An exposed protein surface that mixes charged and greasy side chains poses an awkward chemical problem. Water already satisfies the charges, so a binder must compensate for any it buries, while also fitting closely against the nonpolar atoms between them. Here that surface belongs to an RNA-binding protein from Lentilactobacillus, possibly a single domain of it, and the binder is a nanobody.

Target sequence: MELKGKQRRLLKSKANRMKPIFSVGKNGLSEVWLEEVTNAIEKRELMKINILQNADVSTDDVRNYIEKNSDIMAIQVIGRNLVLFKQAGDPDNRNVSVEVTSI

Starting nanobody: EVQLLESGGGLVQPGGSLRLSCAASGRTFSLYVMAWFRQAPGKERELVSEIYINGDTDYADSVKGRFTISRDNSKNTLYLQMNSLKPEDTAVYYCNAKRVIRSPPEEYWGQGTLVTVSS

Here is the predicted structure of the unmutated complex.
Amino acid sequence: MELKGKQRRLLKSKANRMKPIFSVGKNGLSEVWLEEVTNAIEKRELMKINILQNADVSTDDVRNYIEKNSDIMAIQVIGRNLVLFKQAGDPDNRNVSVEVTSI
Amino acid sequence: EVQLLESGGGLVQPGGSLRLSCAASGRTFSLYVMAWFRQAPGKERELVSEIYINGDTDYADSVKGRFTISRDNSKNTLYLQMNSLKPEDTAVYYCNAKRVIRSPPEEYWGQGTLVTVSS
């Protein structure tokens, strides 16, 4: 799925007030972690995650790992936070993506 | 279930070229990390190259500069262009598809296609 500039701006606006719901910490990146992120975003479609100060990985490392191993999109990098978007596979979970694709 | 079918193997002289193809069944091909592995007689199966969902690629040191992995998601097909072939490239080449973000993780293998490099 490719997003246009106005669609990306809508997603950033929706994410502005969100608090991170997942963190990357000392344990770093793993297949188990990515599975947990994927399960969460399948229901939420849009969410924010945080890279803790004690993590051995950079924000770019996290973004690259997610994008290499999934169809999740990194919409925005804000300091040590990432805004992530994925259209839910199950149509019943599509809320944000319905609004995004209507513009 | 995903089925993988390799083709394009054969007998080629040193310095020659071959292009391997792997046709995948399934509408979610774009969600798989795809790879080529090879196994020479009496050796363990080894990774040759990977192509990630975002299009990034990795190669074994022994094939860098000679082999090029690519994928066409619209045709559900993985490719391996093999140039400057050497006798040590002789092996059965296997297509591999892995989808890490599912529980349980999904991994599928093809049956292999034989590449023989000999004068």
């Amino acid at each position: 799925m490719e997003l246009k500039g106005k669609q990306r701006r809508l997603l950033k606006s929706k994410a502005n007030r969100m608090k991170p719901i997942f963190s990357v910490g000392k344990n770093g990146l793993s297949e188990v972690w990515l599975e947990e992120v994927t399960n969460a975003i399948e229901k939420r479609e849009l969410m924010k995650i945080n890279i803790l100060q004690n993590a051995d990985v950079s924000t770019d490392d996290v973004r690259n790992y997610i994008e290499k191993n999934s169809d999740i999109m990194a919409i925005q990098v804000i300091g040590r936070n990432l805004v992530l978007f994925k259209q839910a596979g199950d149509p019943d979970n599509r809320n944000v993506s319905v609004e995004v694709t209507s513009i | 279930e995903v089925q993988l079918l390799e083709s394009g193997g054969g007998l080629v002289q040193p310095g020659g070229s071959l292009r391997l193809s792997c046709a995948a069944s399934g509408r979610t091909f774009s969600l798989y990390v795809m790879a080529w592995f090879r196994q020479a007689p009496g050796k363990e199966r080894e990774l040759v190259s990977e192509i990630y969902i975002n299009g990034d690629t990795d190669y074994a040191d022994s094939v860098k500069g000679r082999f090029t992995i690519s994928r066409d998601n619209s045709k559900n097909t993985l490719y391996l262009q093999m140039n400057s072939l050497k006798p040590e490239d002789t092996a059965v080449y296997y297509c591999n598809a892995k989808r890490v973000i599912r529980s349980p993780p999904e991994e599928y293998w093809g049956q292999g296609t034989l590449v023989t490099v000999s004068s």

Residues are numbered sequentially along each chain, without an antibody numbering scheme. All structures and outcomes here are computed, so each verdict comes from a prediction and none from an experiment.

The site includes the target's helical residues E31, V32, L34, E35, T38, E67, K68 and N69, and its loop residues S70 and D71. At the start, the nanobody's CDR1 rests L31 against target D71. In CDR2, Y52, N54 and D56 gather around target K68, and I53 forms a backbone hydrogen bond with it. In CDR3, V100 and I101 meet target E31 and L34, respectively. Every edit is made in the nanobody, and each design is compared with the running best, initially the starting sequence.

What does V100R do in CDR3?

Result: Predicted affinity is about the same, and the edit is not kept. Valine lies against target E31, whose negative charge could in principle suit arginine. This design has no reliable modelled pose, however, so there is no evidence that the two pair up.

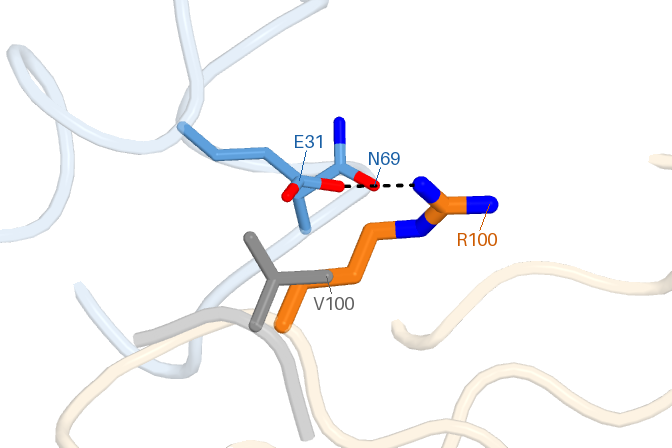
V100R beside target E31 and N69, with the old side chain in gray, the new one in orange and target residues in blue. These views use one predicted model apiece and draw its polar contacts as dashes; the text counts only contacts that most of the models share.

How does the design fare with I53R in CDR2?

Result: Predicted affinity is lower. Isoleucine sits against target N69 and S70 while its backbone bonds to that of K68. With arginine, the nanobody cannot be placed with confidence. A long, charged side chain may fit poorly where the two backbones approach so closely.

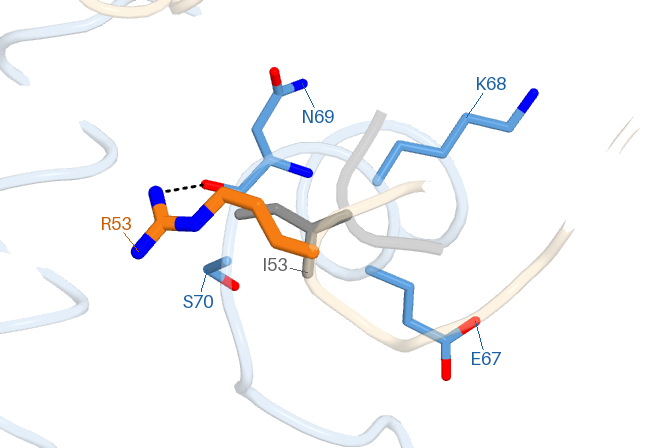
I53R with target E67, K68, N69 and S70.

What follows from E106L, further along CDR3?

Result: Predicted affinity rises, and this design becomes the running best. Neither glutamate nor leucine holds a lasting contact with the target, so the contacts do not explain the gain. Removing a negative charge near an acidic surface might help, as might a change in loop shape.

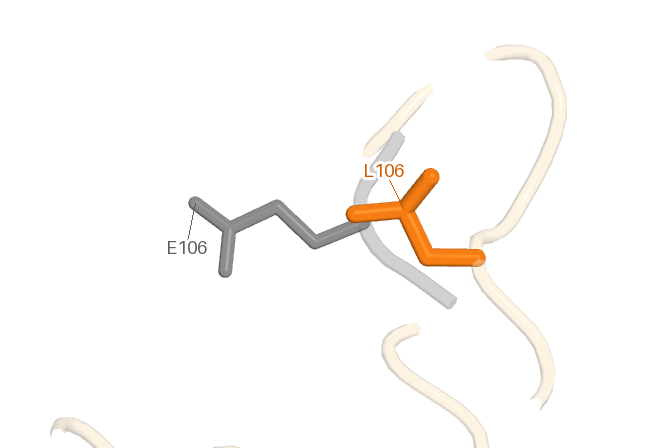
E106L, with no target residue near enough to be drawn.

What happens when Y52F in CDR2 is combined with S103A in CDR3?

Result: The pair gives higher predicted affinity, and both edits are carried forward. Each removes a hydroxyl group. Phenylalanine lies against target K68 as tyrosine did. Serine touches target V32 in the preceding model, whereas alanine touches both V32 and E31. A methyl group plausibly suits that nonpolar contact, but this comparison cannot divide the credit.

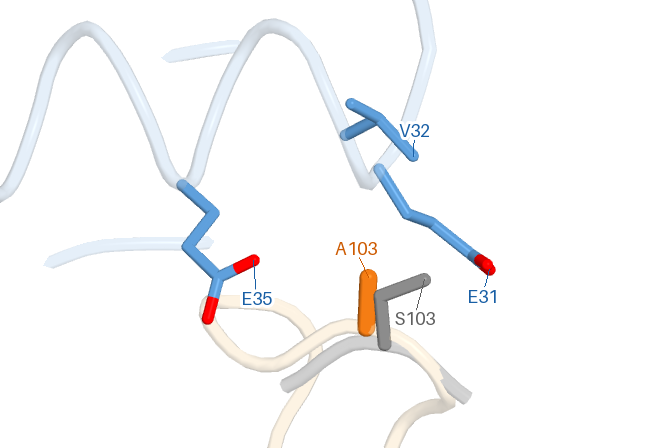
S103A with target E31, V32 and E35.

And if that alanine is changed again, with A103K?

Result: Predicted affinity is much lower. Alanine's fit against target E31 and V32 gives way to an uncertain pose. Although nearby glutamates might attract lysine, the likely difficulty is finding room for so long a side chain.

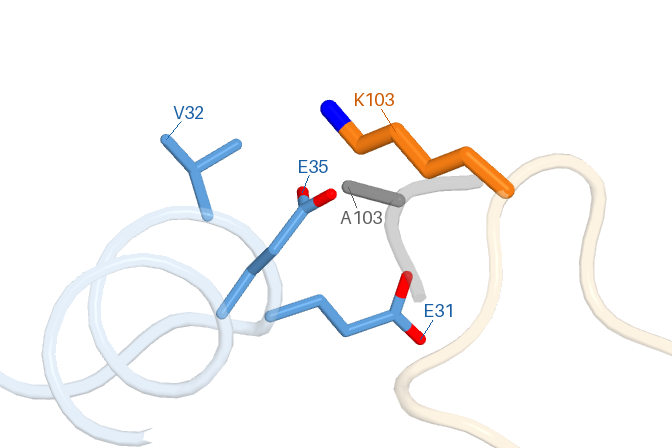
A103K with target E31, V32 and E35.

What is the effect of D56W in CDR2?

Result: Predicted affinity falls sharply. Aspartate lies against target K68, where its negative charge may complement the lysine. Tryptophan removes that charge and adds a large ring, and no dependable pose emerges. Either change could be responsible.

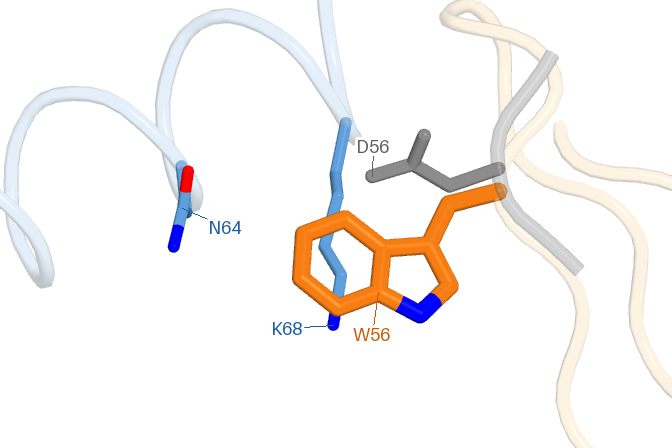
D56W with target N64 and K68.

How does V100A compare with the running best?

Result: Predicted affinity is essentially unchanged, so valine stays. In the running best, valine now contacts target N69, and alanine does the same. Valine's two extra methyl groups appear to contribute little here.

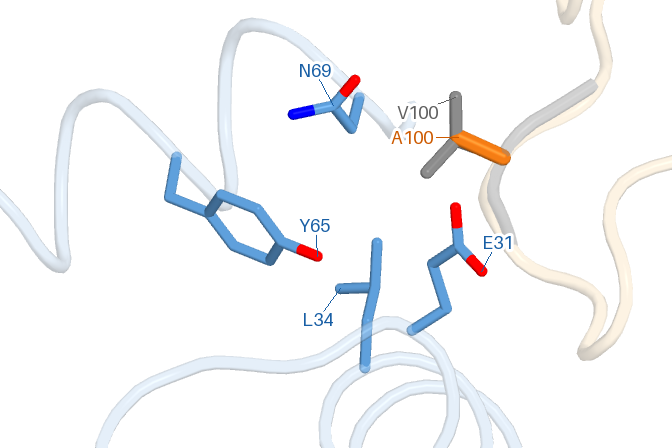
V100A with target E31, L34, Y65 and N69.

What comes of F52Y together with P105Y in CDR3?

Result: This design has lower predicted affinity and is set aside. Either ring at position 52 meets target K68. Proline 105 rests on target E31, but tyrosine only grazes it, and the nanobody's A103 loses its contact with target V32. This suggests a disturbed CDR3, though the two edits are not separated here.

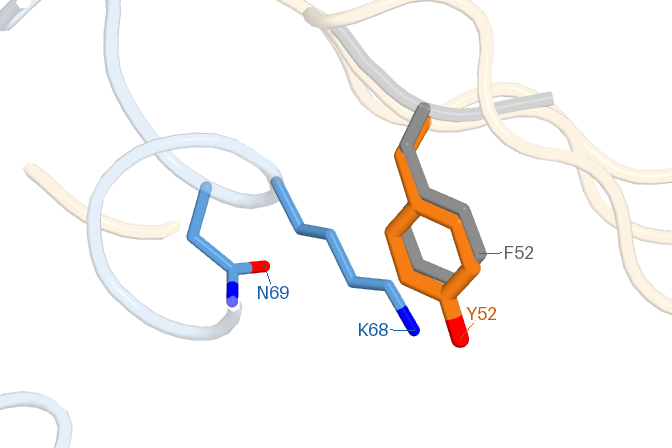
F52Y with target K68 and N69.

What does F52Y do by itself?

Result: Predicted affinity holds roughly level, and the running best keeps phenylalanine. Both rings lie against target K68, so the hydroxyl seems to matter little. That points to P105Y as the source of the preceding loss, and suggests that S103A supplied the earlier gain.

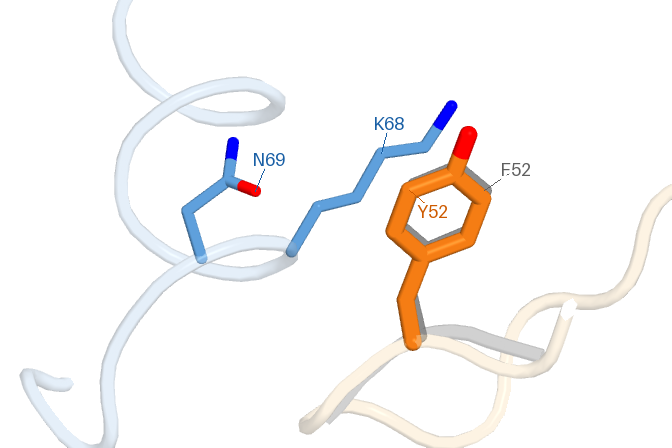
F52Y on its own, with target K68 and N69.

Now what if F52Y is paired with I101V in CDR3?

Result: Predicted affinity is higher, and both edits enter the running best. Tyrosine keeps the contact with target K68, and valine, like isoleucine, meets target L34 and S70. Since F52Y alone makes little difference, I101V is the likely cause. The contact partners do not explain why, but a branched side chain one carbon smaller may settle more easily against L34.

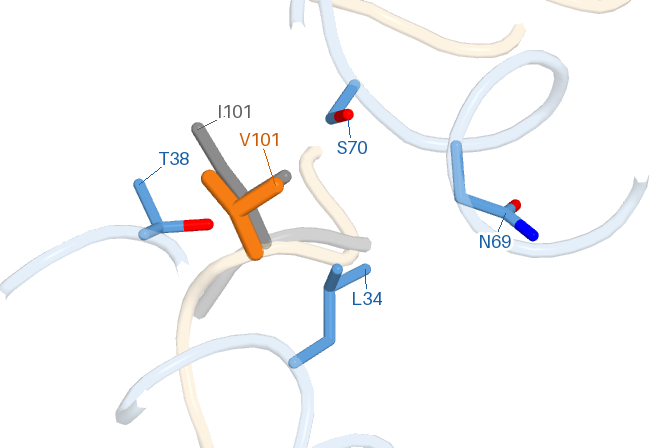
I101V with target L34, T38, N69 and S70.

How do Y52M and D56V work together in CDR2?

Result: They leave predicted affinity far lower. Both original residues touch target K68, and the edited nanobody has no trustworthy pose. The lysine loses an aromatic neighbour and an acidic one at once, so neither edit can be singled out.

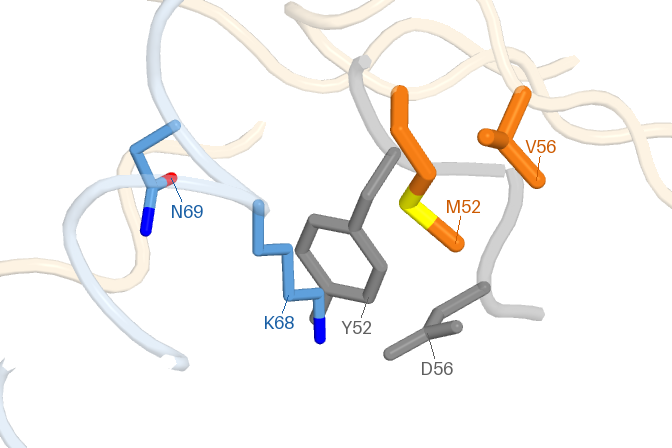
Y52M and D56V with target K68 and N69.

What about P105D?

Result: There is a large drop in predicted affinity. Proline contacts target E31, whereas aspartate makes no persistent contact. The nanobody's V100 gains a contact with E31, but V101 loses target S70 and A103 loses target V32. Since tyrosine also seems to unsettle this loop, proline's constrained backbone may hold CDR3 in shape. Repulsion from E31 could add to aspartate's cost.

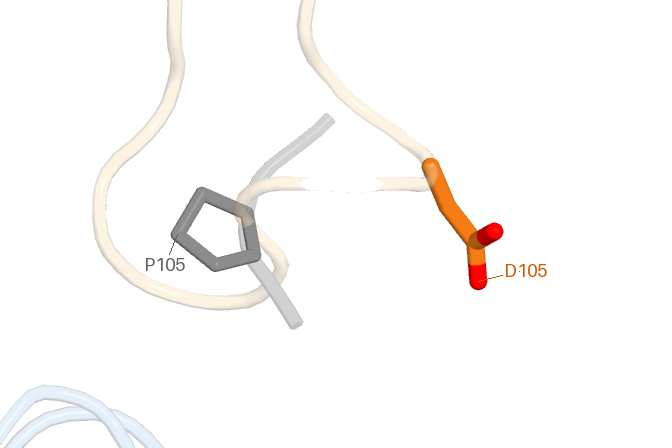
P105D, with the old binder laid onto the new pose and no target residue close enough to be drawn.

What does V100R do in the present running best?

Result: Here predicted affinity is higher, and arginine is carried forward. It contacts target N69, just as valine does, so the contacts offer no clear explanation. Positive charge may be useful near the target's glutamates, but no salt bridge appears. The same edit made little difference in the starting nanobody, which suggests that its value depends on the surrounding CDR3, since altered at positions 101, 103 and 106.

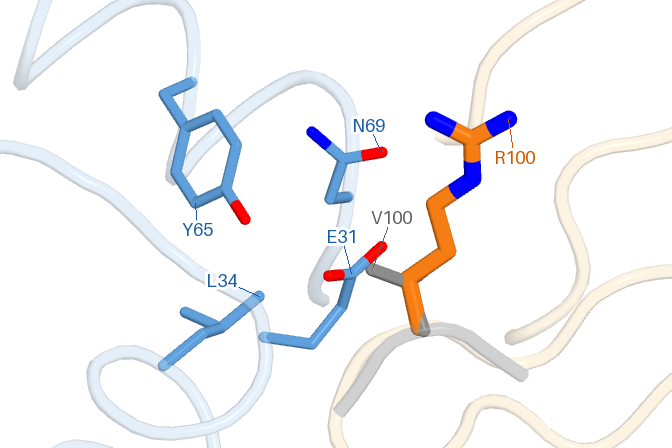
V100R with target E31, L34, Y65 and N69.

What happens with I53D in CDR2 and R102K in CDR3?

Result: Predicted affinity is far below that of the running best. Isoleucine provides the backbone bond to target K68 and the contacts with N69 and S70, while arginine 102 only brushes target E31 and E35. The new pose is uncertain. Putting a charge at the close contact made by I53 is a plausible cause, as with I53R, but R102K may contribute.

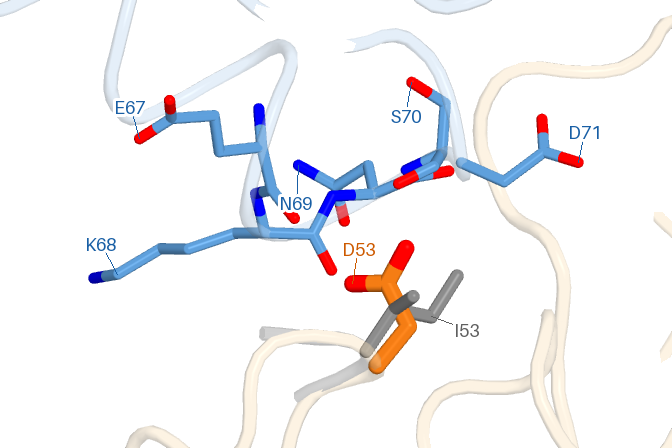
I53D laid onto the earlier design's pose, with target E67, K68, N69, S70 and D71.

What is the outcome of Y52D?

Result: Predicted affinity drops steeply. Tyrosine's contact with target K68 is replaced by a complex that cannot be modelled confidently. Aspartate offers the lysine an opposite charge, but lacks a broad face to lay against its hydrocarbon chain. The near equivalence of tyrosine and phenylalanine suggests that the ring is what counts.

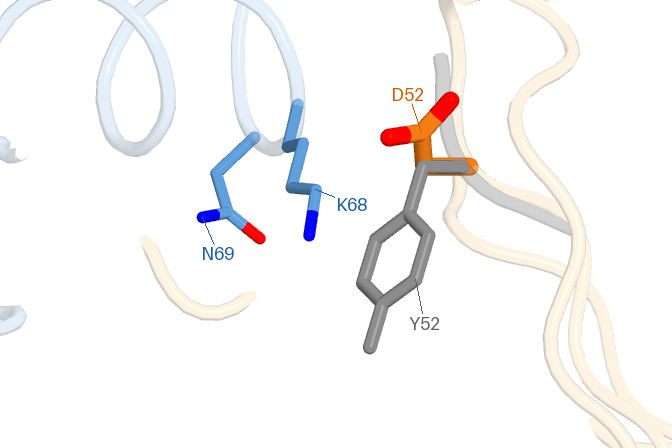
Y52D laid onto the earlier design's pose, with target K68 and N69.

How does the design respond to V33G in CDR1 with A103L?

Result: Predicted affinity is much lower. Valine 33 lightly touches target K68 and N69, and glycine has no stable contact. Leucine 103 keeps alanine's contacts with target E31 and V32 and adds E35, including a backbone hydrogen bond. The nanobody's R100 also gains a salt bridge to E31. Extra contacts therefore need not make a better design. Glycine may weaken the support beneath the loops, or leucine may force a less favorable fit, and the pairing leaves this open.

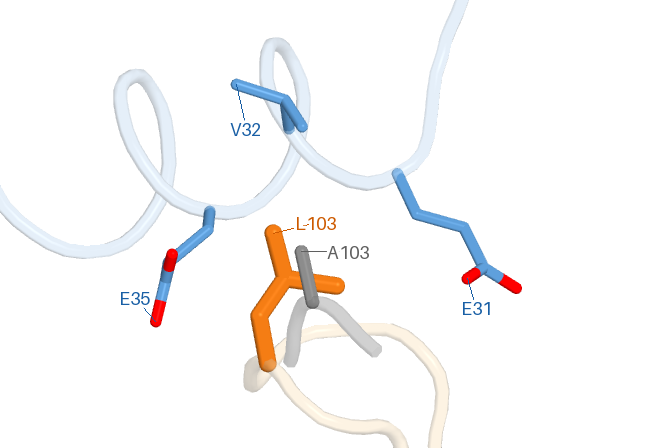
A103L with target E31, V32 and E35.

What do the neighbouring CDR2 edits I53P and N54G bring?

Result: A large fall in predicted affinity follows, and the pose becomes unreliable. Isoleucine bonds to the backbone of target K68, and asparagine lies against E67 and K68. Proline restricts the backbone and has no amide hydrogen to donate, while glycine removes a side chain and adds flexibility. Either could disrupt this turn.

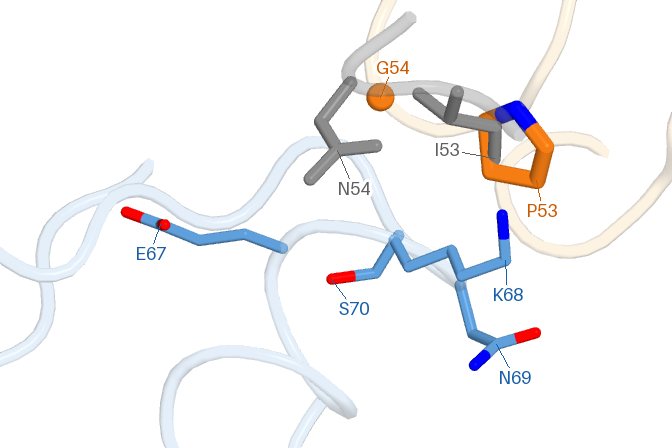
I53P and N54G with target E67, K68, N69 and S70.

What if N54D is combined with R100S?

Result: Again predicted affinity is far lower. Asparagine's contacts with target E67 and K68, and arginine's with N69, give way to an unresolved pose. Both edits make the nanobody more negative, which may be unwelcome near target E67 and E31, but their separate effects are unknown.

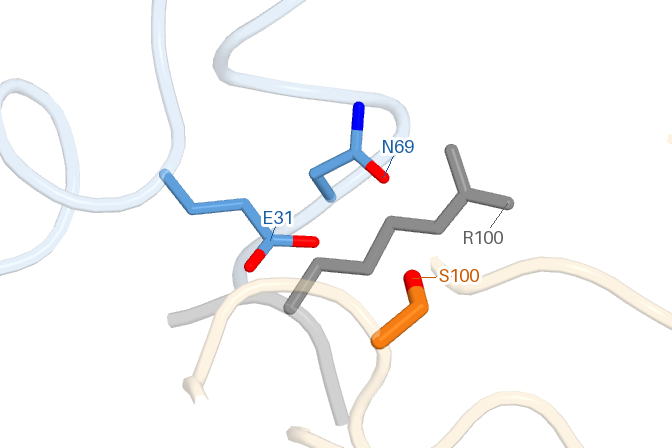
R100S with target E31 and N69.

The best design overall carries V100R, I101V, S103A and E106L, all in CDR3, with position 52 back at tyrosine. Its predicted affinity is much higher than that of the start, and its interface is modelled with confidence.

Final nanobody: EVQLLESGGGLVQPGGSLRLSCAASGRTFSLYVMAWFRQAPGKERELVSEIYINGDTDYADSVKGRFTISRDNSKNTLYLQMNSLKPEDTAVYYCNAKRRVRAPPLEYWGQGTLVTVSS

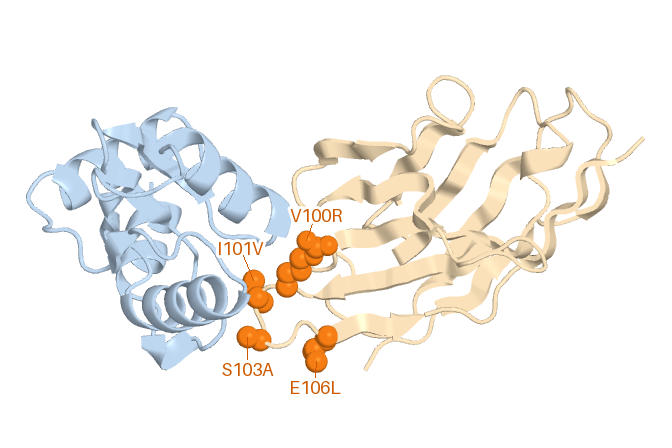
The whole final complex, with the target in pale blue, the binder in pale orange and side chains that differ from the start as orange spheres.

So what does this target want from a binder? Around target K68, the predictions favor an aromatic ring at nanobody position 52, either tyrosine or phenylalanine, and a small acidic residue at 56. They favor keeping I53, with its backbone hydrogen bond and close fit to target N69 and S70. N54 is also best retained, though it changes only alongside other edits. The nanobody's L31 contacts target D71, but its preferences are untested.

In CDR3, the predictions favor compact nonpolar residues: valine at 101 against target L34, T38 and S70, alanine at 103 against E31 and V32, and proline at 105 against E31. Leucine is preferred to glutamate at 106 despite making no steady contact, and arginine at 100, beside target N69, helps once the rest of this loop is in place.

The predictions argue against charge at 53, losing the ring at 52, bulk at 56 or 103, and replacing proline 105. Above all, they discourage choosing a residue merely because the target has an opposite charge nearby, since shape and fit appear to come first at this site.